Fitting a minibinder to a Flavobacteriaceae TfoX domain

Methionine and aromatic side chains offer a binder plenty of nonpolar surface to bury, but the polar groups among them need new partners if they lose their water. This is the problem posed by a site on a TfoX N-terminal domain-containing protein from Flavobacteriaceae. All structures here are models, and all effects on binding are computed from them rather than measured.

Target sequence: MKVTEGFLAYVLDQLAQWEGVYTQKMFGGVGLFYEGLMFGLVYNDSVALKVDLSNQSKYIAAGEAPITVFKTNTPLPSYYTVPGSVFENASDFVSWAKESYQIQVQKL

Starting design, a helical minibinder of 81 residues: DAIKQYIRELLGVLKILRKPAKKSPVRARVHRLAERIAEALAAGELPLDDEIADEVKEKLSQLDPDIALFFKLYFDEITSQ

Backbone model:
Amino acid sequence: MKVTEGFLAYVLDQLAQWEGVYTQKMFGGVGLFYEGLMFGLVYNDSVALKVDLSNQSKYIAAGEAPITVFKTNTPLPSYYTVPGSVFENASDFVSWAKESYQIQVQKL
Amino acid sequence: DAIKQYIRELLGVLKILRKPAKKSPVRARVHRLAERIAEALAAGELPLDDEIADEVKEKLSQLDPDIALFFKLYFDEITSQ
């Protein structure tokens, strides 16, 4: 797995106020799920959230980009790394994560 | 082996995705697909038959195209060596 136990524990702690988040191992990474929908990804001790046109601009303004995966460093176009200032503030991180979840809900 | 672990993690994801907030016909088809994959894994019938593998790609793309892309990229990595 390309995710350390300590980093994953920290990610889940930052999400703890949002009851019902769970994880699934995904080929060296960890998918972040709520009610059967993936809203985030942990890979190489980075955390990324689902992005579309509704929330993309604040990620870009913070200097973030699509997370890259595997030895090829291939970008996942709709999963952007989270700014450190957002990730370190649990309320902000949960707010951004719920936006990402709502993007997935709208696609149902 | 790498293929067997790939199939196990694929099955795990399919089990999660078939619990959407609302009923859908895709959920019923994913349930049957997961059963066929579990049977193939138990029987040691790997790699998956081409028809099963094609249906997996189709169903994942319908449920979550980002997960489908992630699975494809990883499969390409483990088979390109």

The binder meets the target mainly through helices 1 and 4. Each mutant is made from and compared with the parent, the best design so far. Both chains have a Phe70.

Changing isoleucine 16 to alanine is predicted to improve binding greatly. On helix 1, the isoleucine lies against target Tyr22, Gln24, Phe33 and Gly36. Alanine still touches Gln24 and Phe33, and its backbone hydrogen bonds to Tyr22. Binder Leu17, Ala21 and Arg27 also reach target Phe33, Glu35 and Leu37, respectively, suggesting that less bulk lets this region settle closer. This mutant becomes the parent.

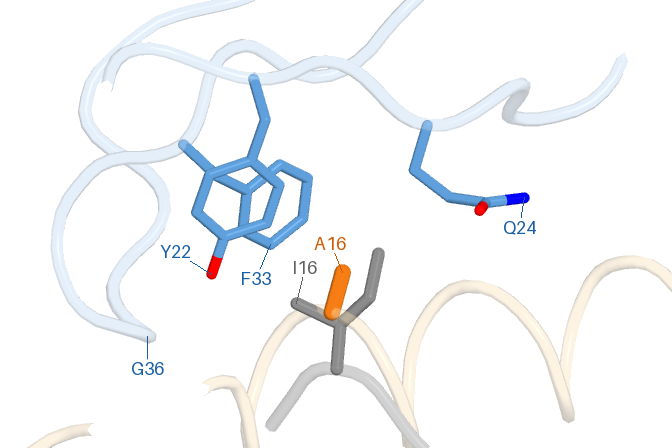
Isoleucine 16 to alanine, with the old side chain gray, the new one orange, and target Tyr22, Gln24, Phe33 and Gly36 blue. These views use one predicted model apiece and draw its polar contacts as dashes; some don't hold up in repeat predictions, and the text doesn't count them.

Changing binder phenylalanine 70 to tyrosine is computed to be unfavorable. Either ring projects from helix 4 among target Met26, Phe27, Leu41, Tyr43, Val69 and Phe70. Tyrosine adds hydrogen bonds to the backbone of target Met26 and Gly29, but these may not repay the cost of removing water from a hydroxyl in such an oily pocket.

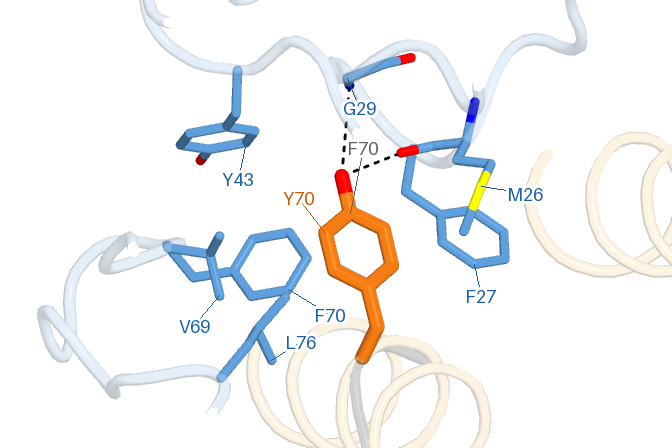
Binder phenylalanine 70 to tyrosine, with target Met26, Phe27, Gly29, Tyr43, Val69, Phe70 and Leu76.

With glycine 12 changed to histidine, predicted binding is weaker. Both residues only graze target Gln24 from helix 1, so the larger side chain adds no useful contact. Binder Ala21 also loses touch with target Glu35.

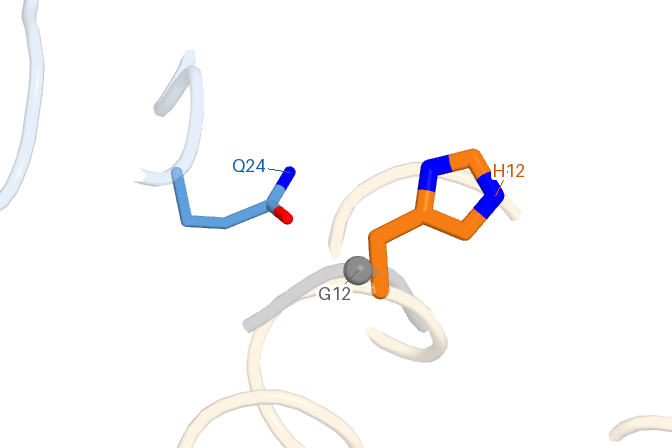
Glycine 12 to histidine beside target Gln24.

Isoleucine 67 to tyrosine is expected to hurt binding badly. This helix 4 position keeps its contact with target Met38 and gains a hydrogen bond to that residue's backbone, while binder Arg27 gains one to the backbone of target Glu35. These gains do not explain the result, though the ring may be too bulky for the space.

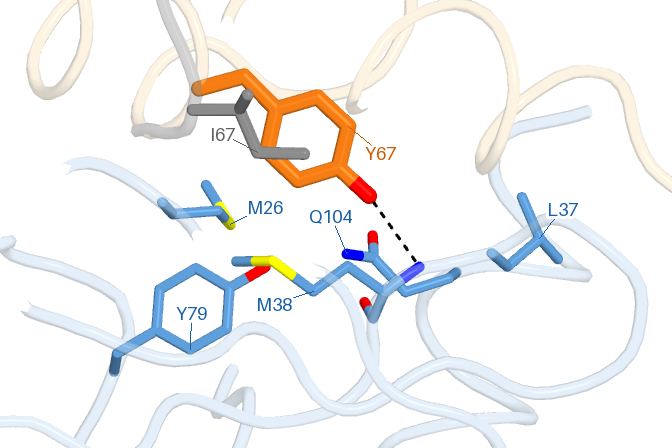
Isoleucine 67 to tyrosine, with target Met26, Leu37, Met38, Tyr79 and Gln104.

Arginine 27 to leucine leaves predicted binding about the same. From helix 2, arginine touches target Leu37 and hydrogen bonds to the backbone of Gly36, whereas leucine rests against target Leu108. The trade appears even, and the parent keeps arginine.

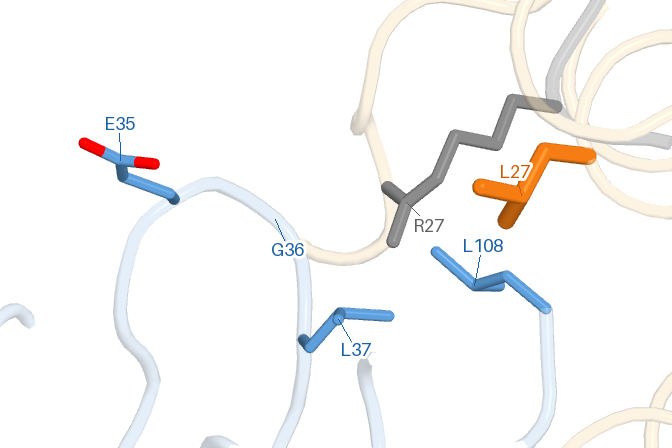
Arginine 27 to leucine near target Glu35, Gly36, Leu37 and Leu108.

A mutant combining isoleucine 67 to tyrosine with glutamine 81 to alanine is predicted to bind much more weakly. Tyr67 again bonds to the backbone of target Met38, and binder Phe70 loses target Tyr43. At the binder's C terminus, alanine gives up only a glancing contact with target Lys71. Given its effect alone, the tyrosine is the likely cause.

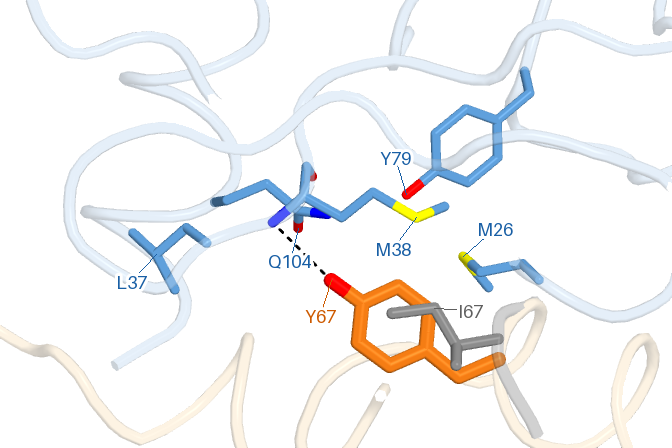
Isoleucine 67 to tyrosine in the double mutant, with target Met26, Leu37, Met38, Tyr79 and Gln104.

Together, tyrosine 6 to glutamine and aspartate 66 to tyrosine are computed to be strongly unfavorable. On helix 1, Gln6 retains little of the ring's contact with target Phe27. On helix 4, Tyr66 keeps target Leu76 and Tyr79 and adds Pro77, but forfeits the aspartate's hydrogen bonds to the side chain and backbone of target Ser78. Binder Glu9, Leu17 and Leu69 also lose contacts. Either change could contribute.

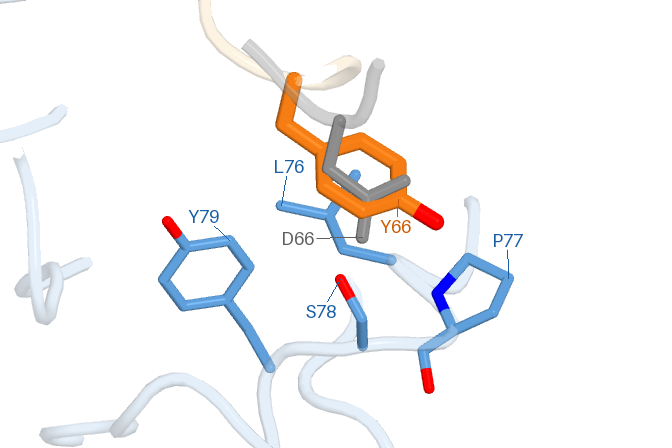
Aspartate 66 to tyrosine, with target Leu76, Pro77, Ser78 and Tyr79.

Phenylalanine 71 to tyrosine with glutamate 77 to aspartate is predicted to impair binding. Both helix 4 positions have only marginal contacts in the parent. Tyr71 now meets target Phe27 and Asp77 meets target Phe70, but binder Tyr6 and Glu9 no longer lie against Phe27. The losses may outweigh the gains, although neither change is isolated.

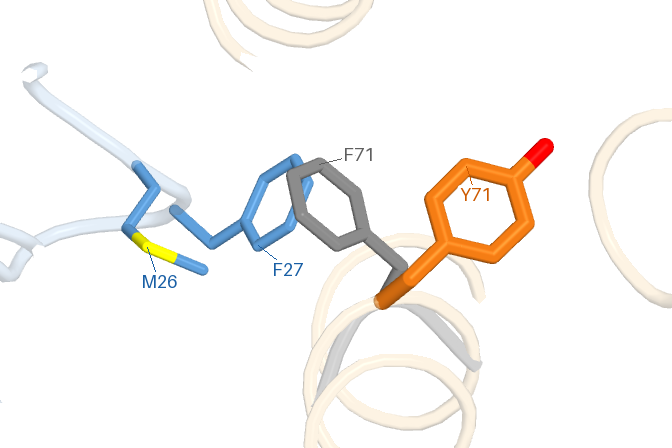
Phenylalanine 71 to tyrosine beside target Met26 and Phe27.

Aspartate 66 to alanine is expected to hurt binding. Alanine still touches target Tyr79 but loses Leu76 and the hydrogen bonds to Ser78. This single change suggests that the carboxylate's polar contacts are worth keeping.

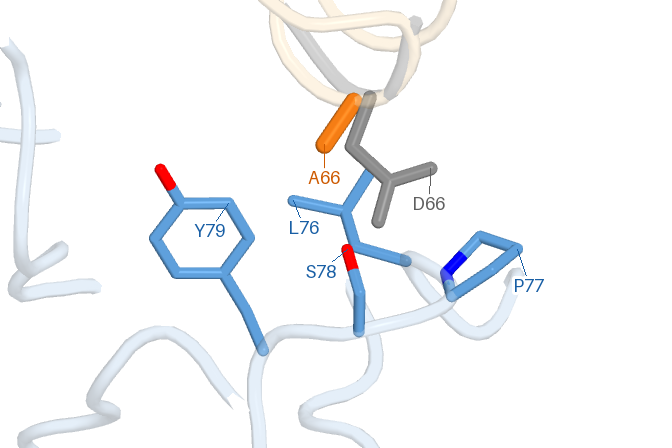
Aspartate 66 to alanine, with target Leu76, Pro77, Ser78 and Tyr79.

The glycine 12 to asparagine mutant is predicted to bind more weakly. Like glycine and histidine, asparagine hardly reaches target Gln24. The contacts do not explain the preference for glycine.

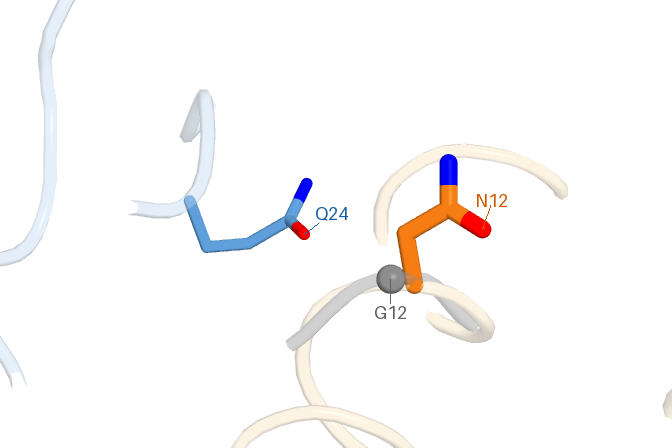
Glycine 12 to asparagine beside target Gln24.

For lysine 19 to glutamine with tyrosine 74 to leucine, predicted binding is weaker. Position 19, in a loop, still touches target Tyr22, and position 74, on helix 4, still touches target Phe27 and Phe70. Binder Tyr6 loses target Phe27. Leucine may match those target rings less well than an aromatic residue does, but its effect cannot be separated from the glutamine's.

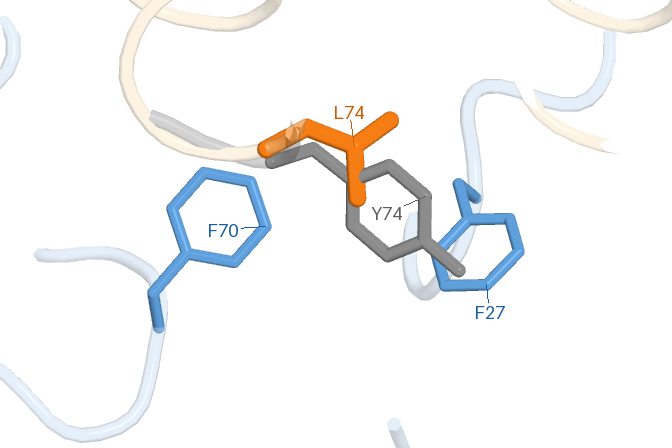
Tyrosine 74 to leucine, with target Phe27 and Phe70.

Leucine 33 to glutamate with tyrosine 74 to phenylalanine is predicted to improve binding greatly. Position 33, on helix 2, has no lasting target contact in either form. Phe74 keeps the contacts with target Phe27 and Phe70 while shedding a hydroxyl, which may suit these nonpolar neighbors. Binder Asp66 gains a salt bridge to target Lys50, and Ile67 reaches target Phe33. Meanwhile, binder Tyr6 slips away from target Phe27, and Arg27 from target Gly36 and Leu37. Neither change can be credited alone, and both pass into the new parent.

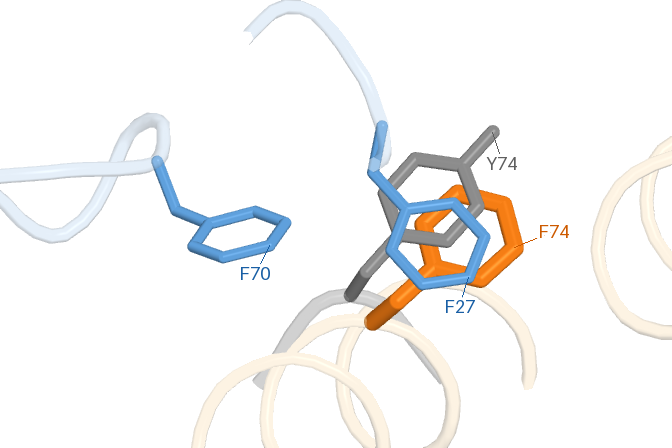
Tyrosine 74 to phenylalanine, with target Phe27 and Phe70.

Phenylalanine 74 to arginine is computed to be highly unfavorable. Arginine still lies against target Phe27 and Phe70, but binder Gln5 loses target Phe27 and binder Phe70 loses target Leu41. A charged group probably pays heavily for giving up water beside these rings.

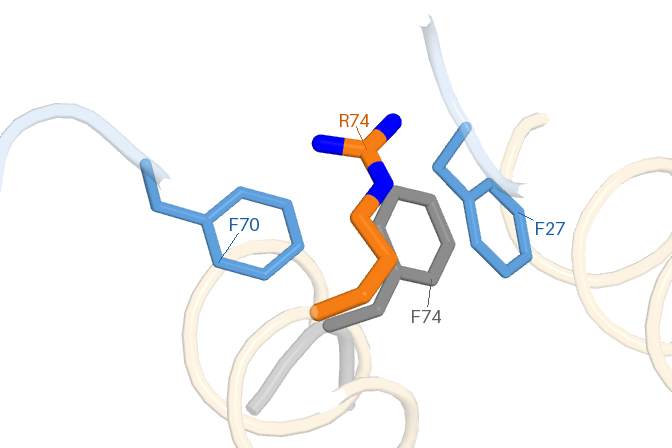
Phenylalanine 74 to arginine, with target Phe27 and Phe70.

Pairing tyrosine 6 to glutamine with phenylalanine 74 to arginine makes predicted binding much weaker. Gln6 touches target Phe27 more fully than Tyr6 does in this parent, and Arg74 keeps target Phe27 and Phe70. The salt bridge to target Lys50 shifts from binder Asp66 to Asp64, and binder Ile67 loses target Phe33. Since arginine alone has a large predicted cost, it probably dominates here too.

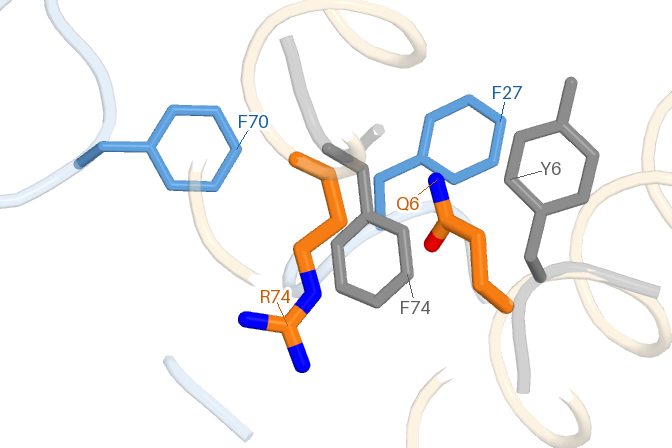
Phenylalanine 74 to arginine and tyrosine 6 to glutamine, with target Phe27 and Phe70.

Arginine 27 to lysine with lysine 59 to leucine is expected to hurt binding. In this parent Arg27 rests on target Leu108, whereas lysine only brushes Leu37 and Leu108. Position 59, on helix 3, makes no consistent target contact either way. Again target Lys50 switches from binder Asp66 to Asp64, and binder Ile67 loses target Phe33. Which change drives this rearrangement is unclear.

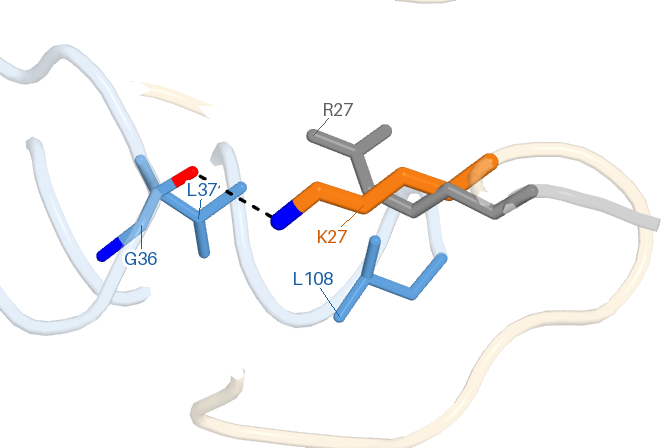
Arginine 27 to lysine near target Gly36, Leu37 and Leu108.

Leucine 69 to tyrosine is computed to be roughly neutral. On helix 4, the ring keeps leucine's contact with target Leu76 and extends to Thr74, while binder Phe70 loses target Leu41. These effects may cancel, and the parent keeps leucine.

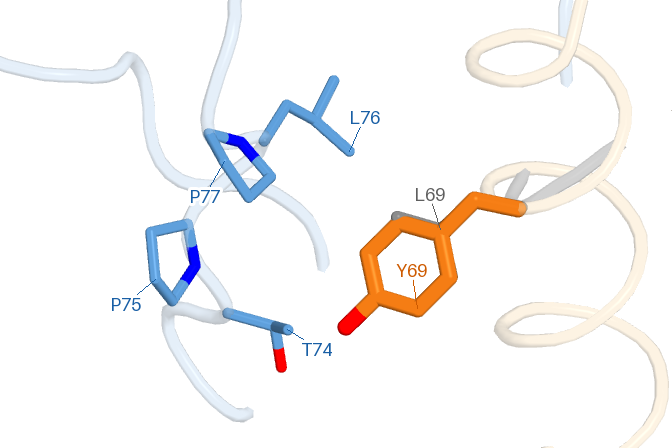
Leucine 69 to tyrosine along target Thr74, Pro75, Leu76 and Pro77.

Isoleucine 67 to asparagine is predicted to impair binding severely. Isoleucine nestles against target Met26, Phe33 and Met38, while asparagine merely skims the methionines. Binder Phe70 also loses target Leu41 and Tyr43, and new contacts from binder Tyr6, Leu69 and Phe71 do not compensate. Taken with the tyrosine result, this suggests that the position needs both nonpolar character and moderate size.

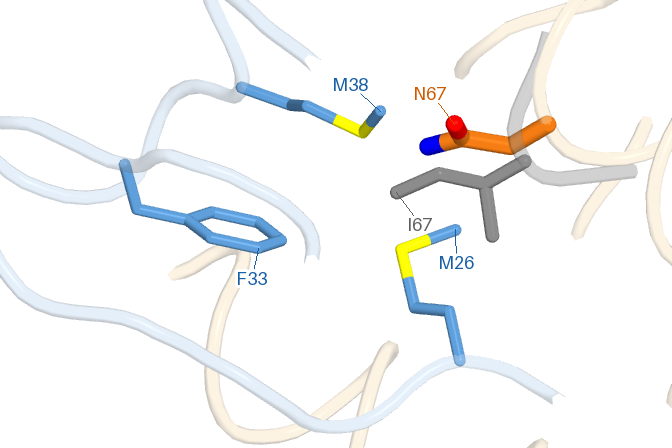
Isoleucine 67 to asparagine, with target Met26, Phe33 and Met38.

The best design carries isoleucine 16 to alanine, leucine 33 to glutamate and tyrosine 74 to phenylalanine. It is predicted to bind much more tightly than the starting design, and its interface is modelled with confidence.

Final sequence: DAIKQYIRELLGVLKALRKPAKKSPVRARVHREAERIAEALAAGELPLDDEIADEVKEKLSQLDPDIALFFKLFFDEITSQ

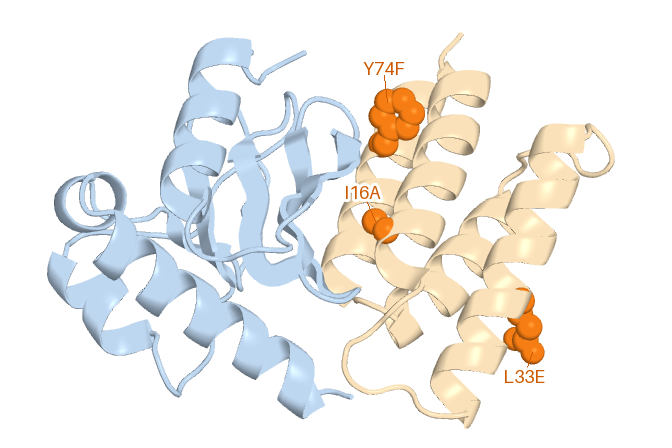
The final complex, with the target pale blue, the binder pale orange, and the changed side chains Ala16, Glu33 and Phe74 as orange spheres.

The predictions favor a nonpolar core on binder helix 4. Phenylalanine at position 70 fills the pocket around target Met26, Phe27, Leu41 and Tyr43, isoleucine at 67 fits against target Met26, Phe33 and Met38, and phenylalanine at 74 meets target Phe27 and Phe70, though its advantage over tyrosine is seen only alongside Glu33. Beside this core, they favor aspartate at 66 to pair with target Ser78 and Lys50. On helix 1, they favor small residues, with alanine at 16 and glycine at 12. Positions 27 and 69 tolerate some variation. The changes to avoid, by these predictions, are a hydroxyl at 70, a bulky or polar residue at 67, arginine at 74 and loss of the carboxylate at 66. In this core, an extra hydrogen bond is not enough to make predicted binding stronger.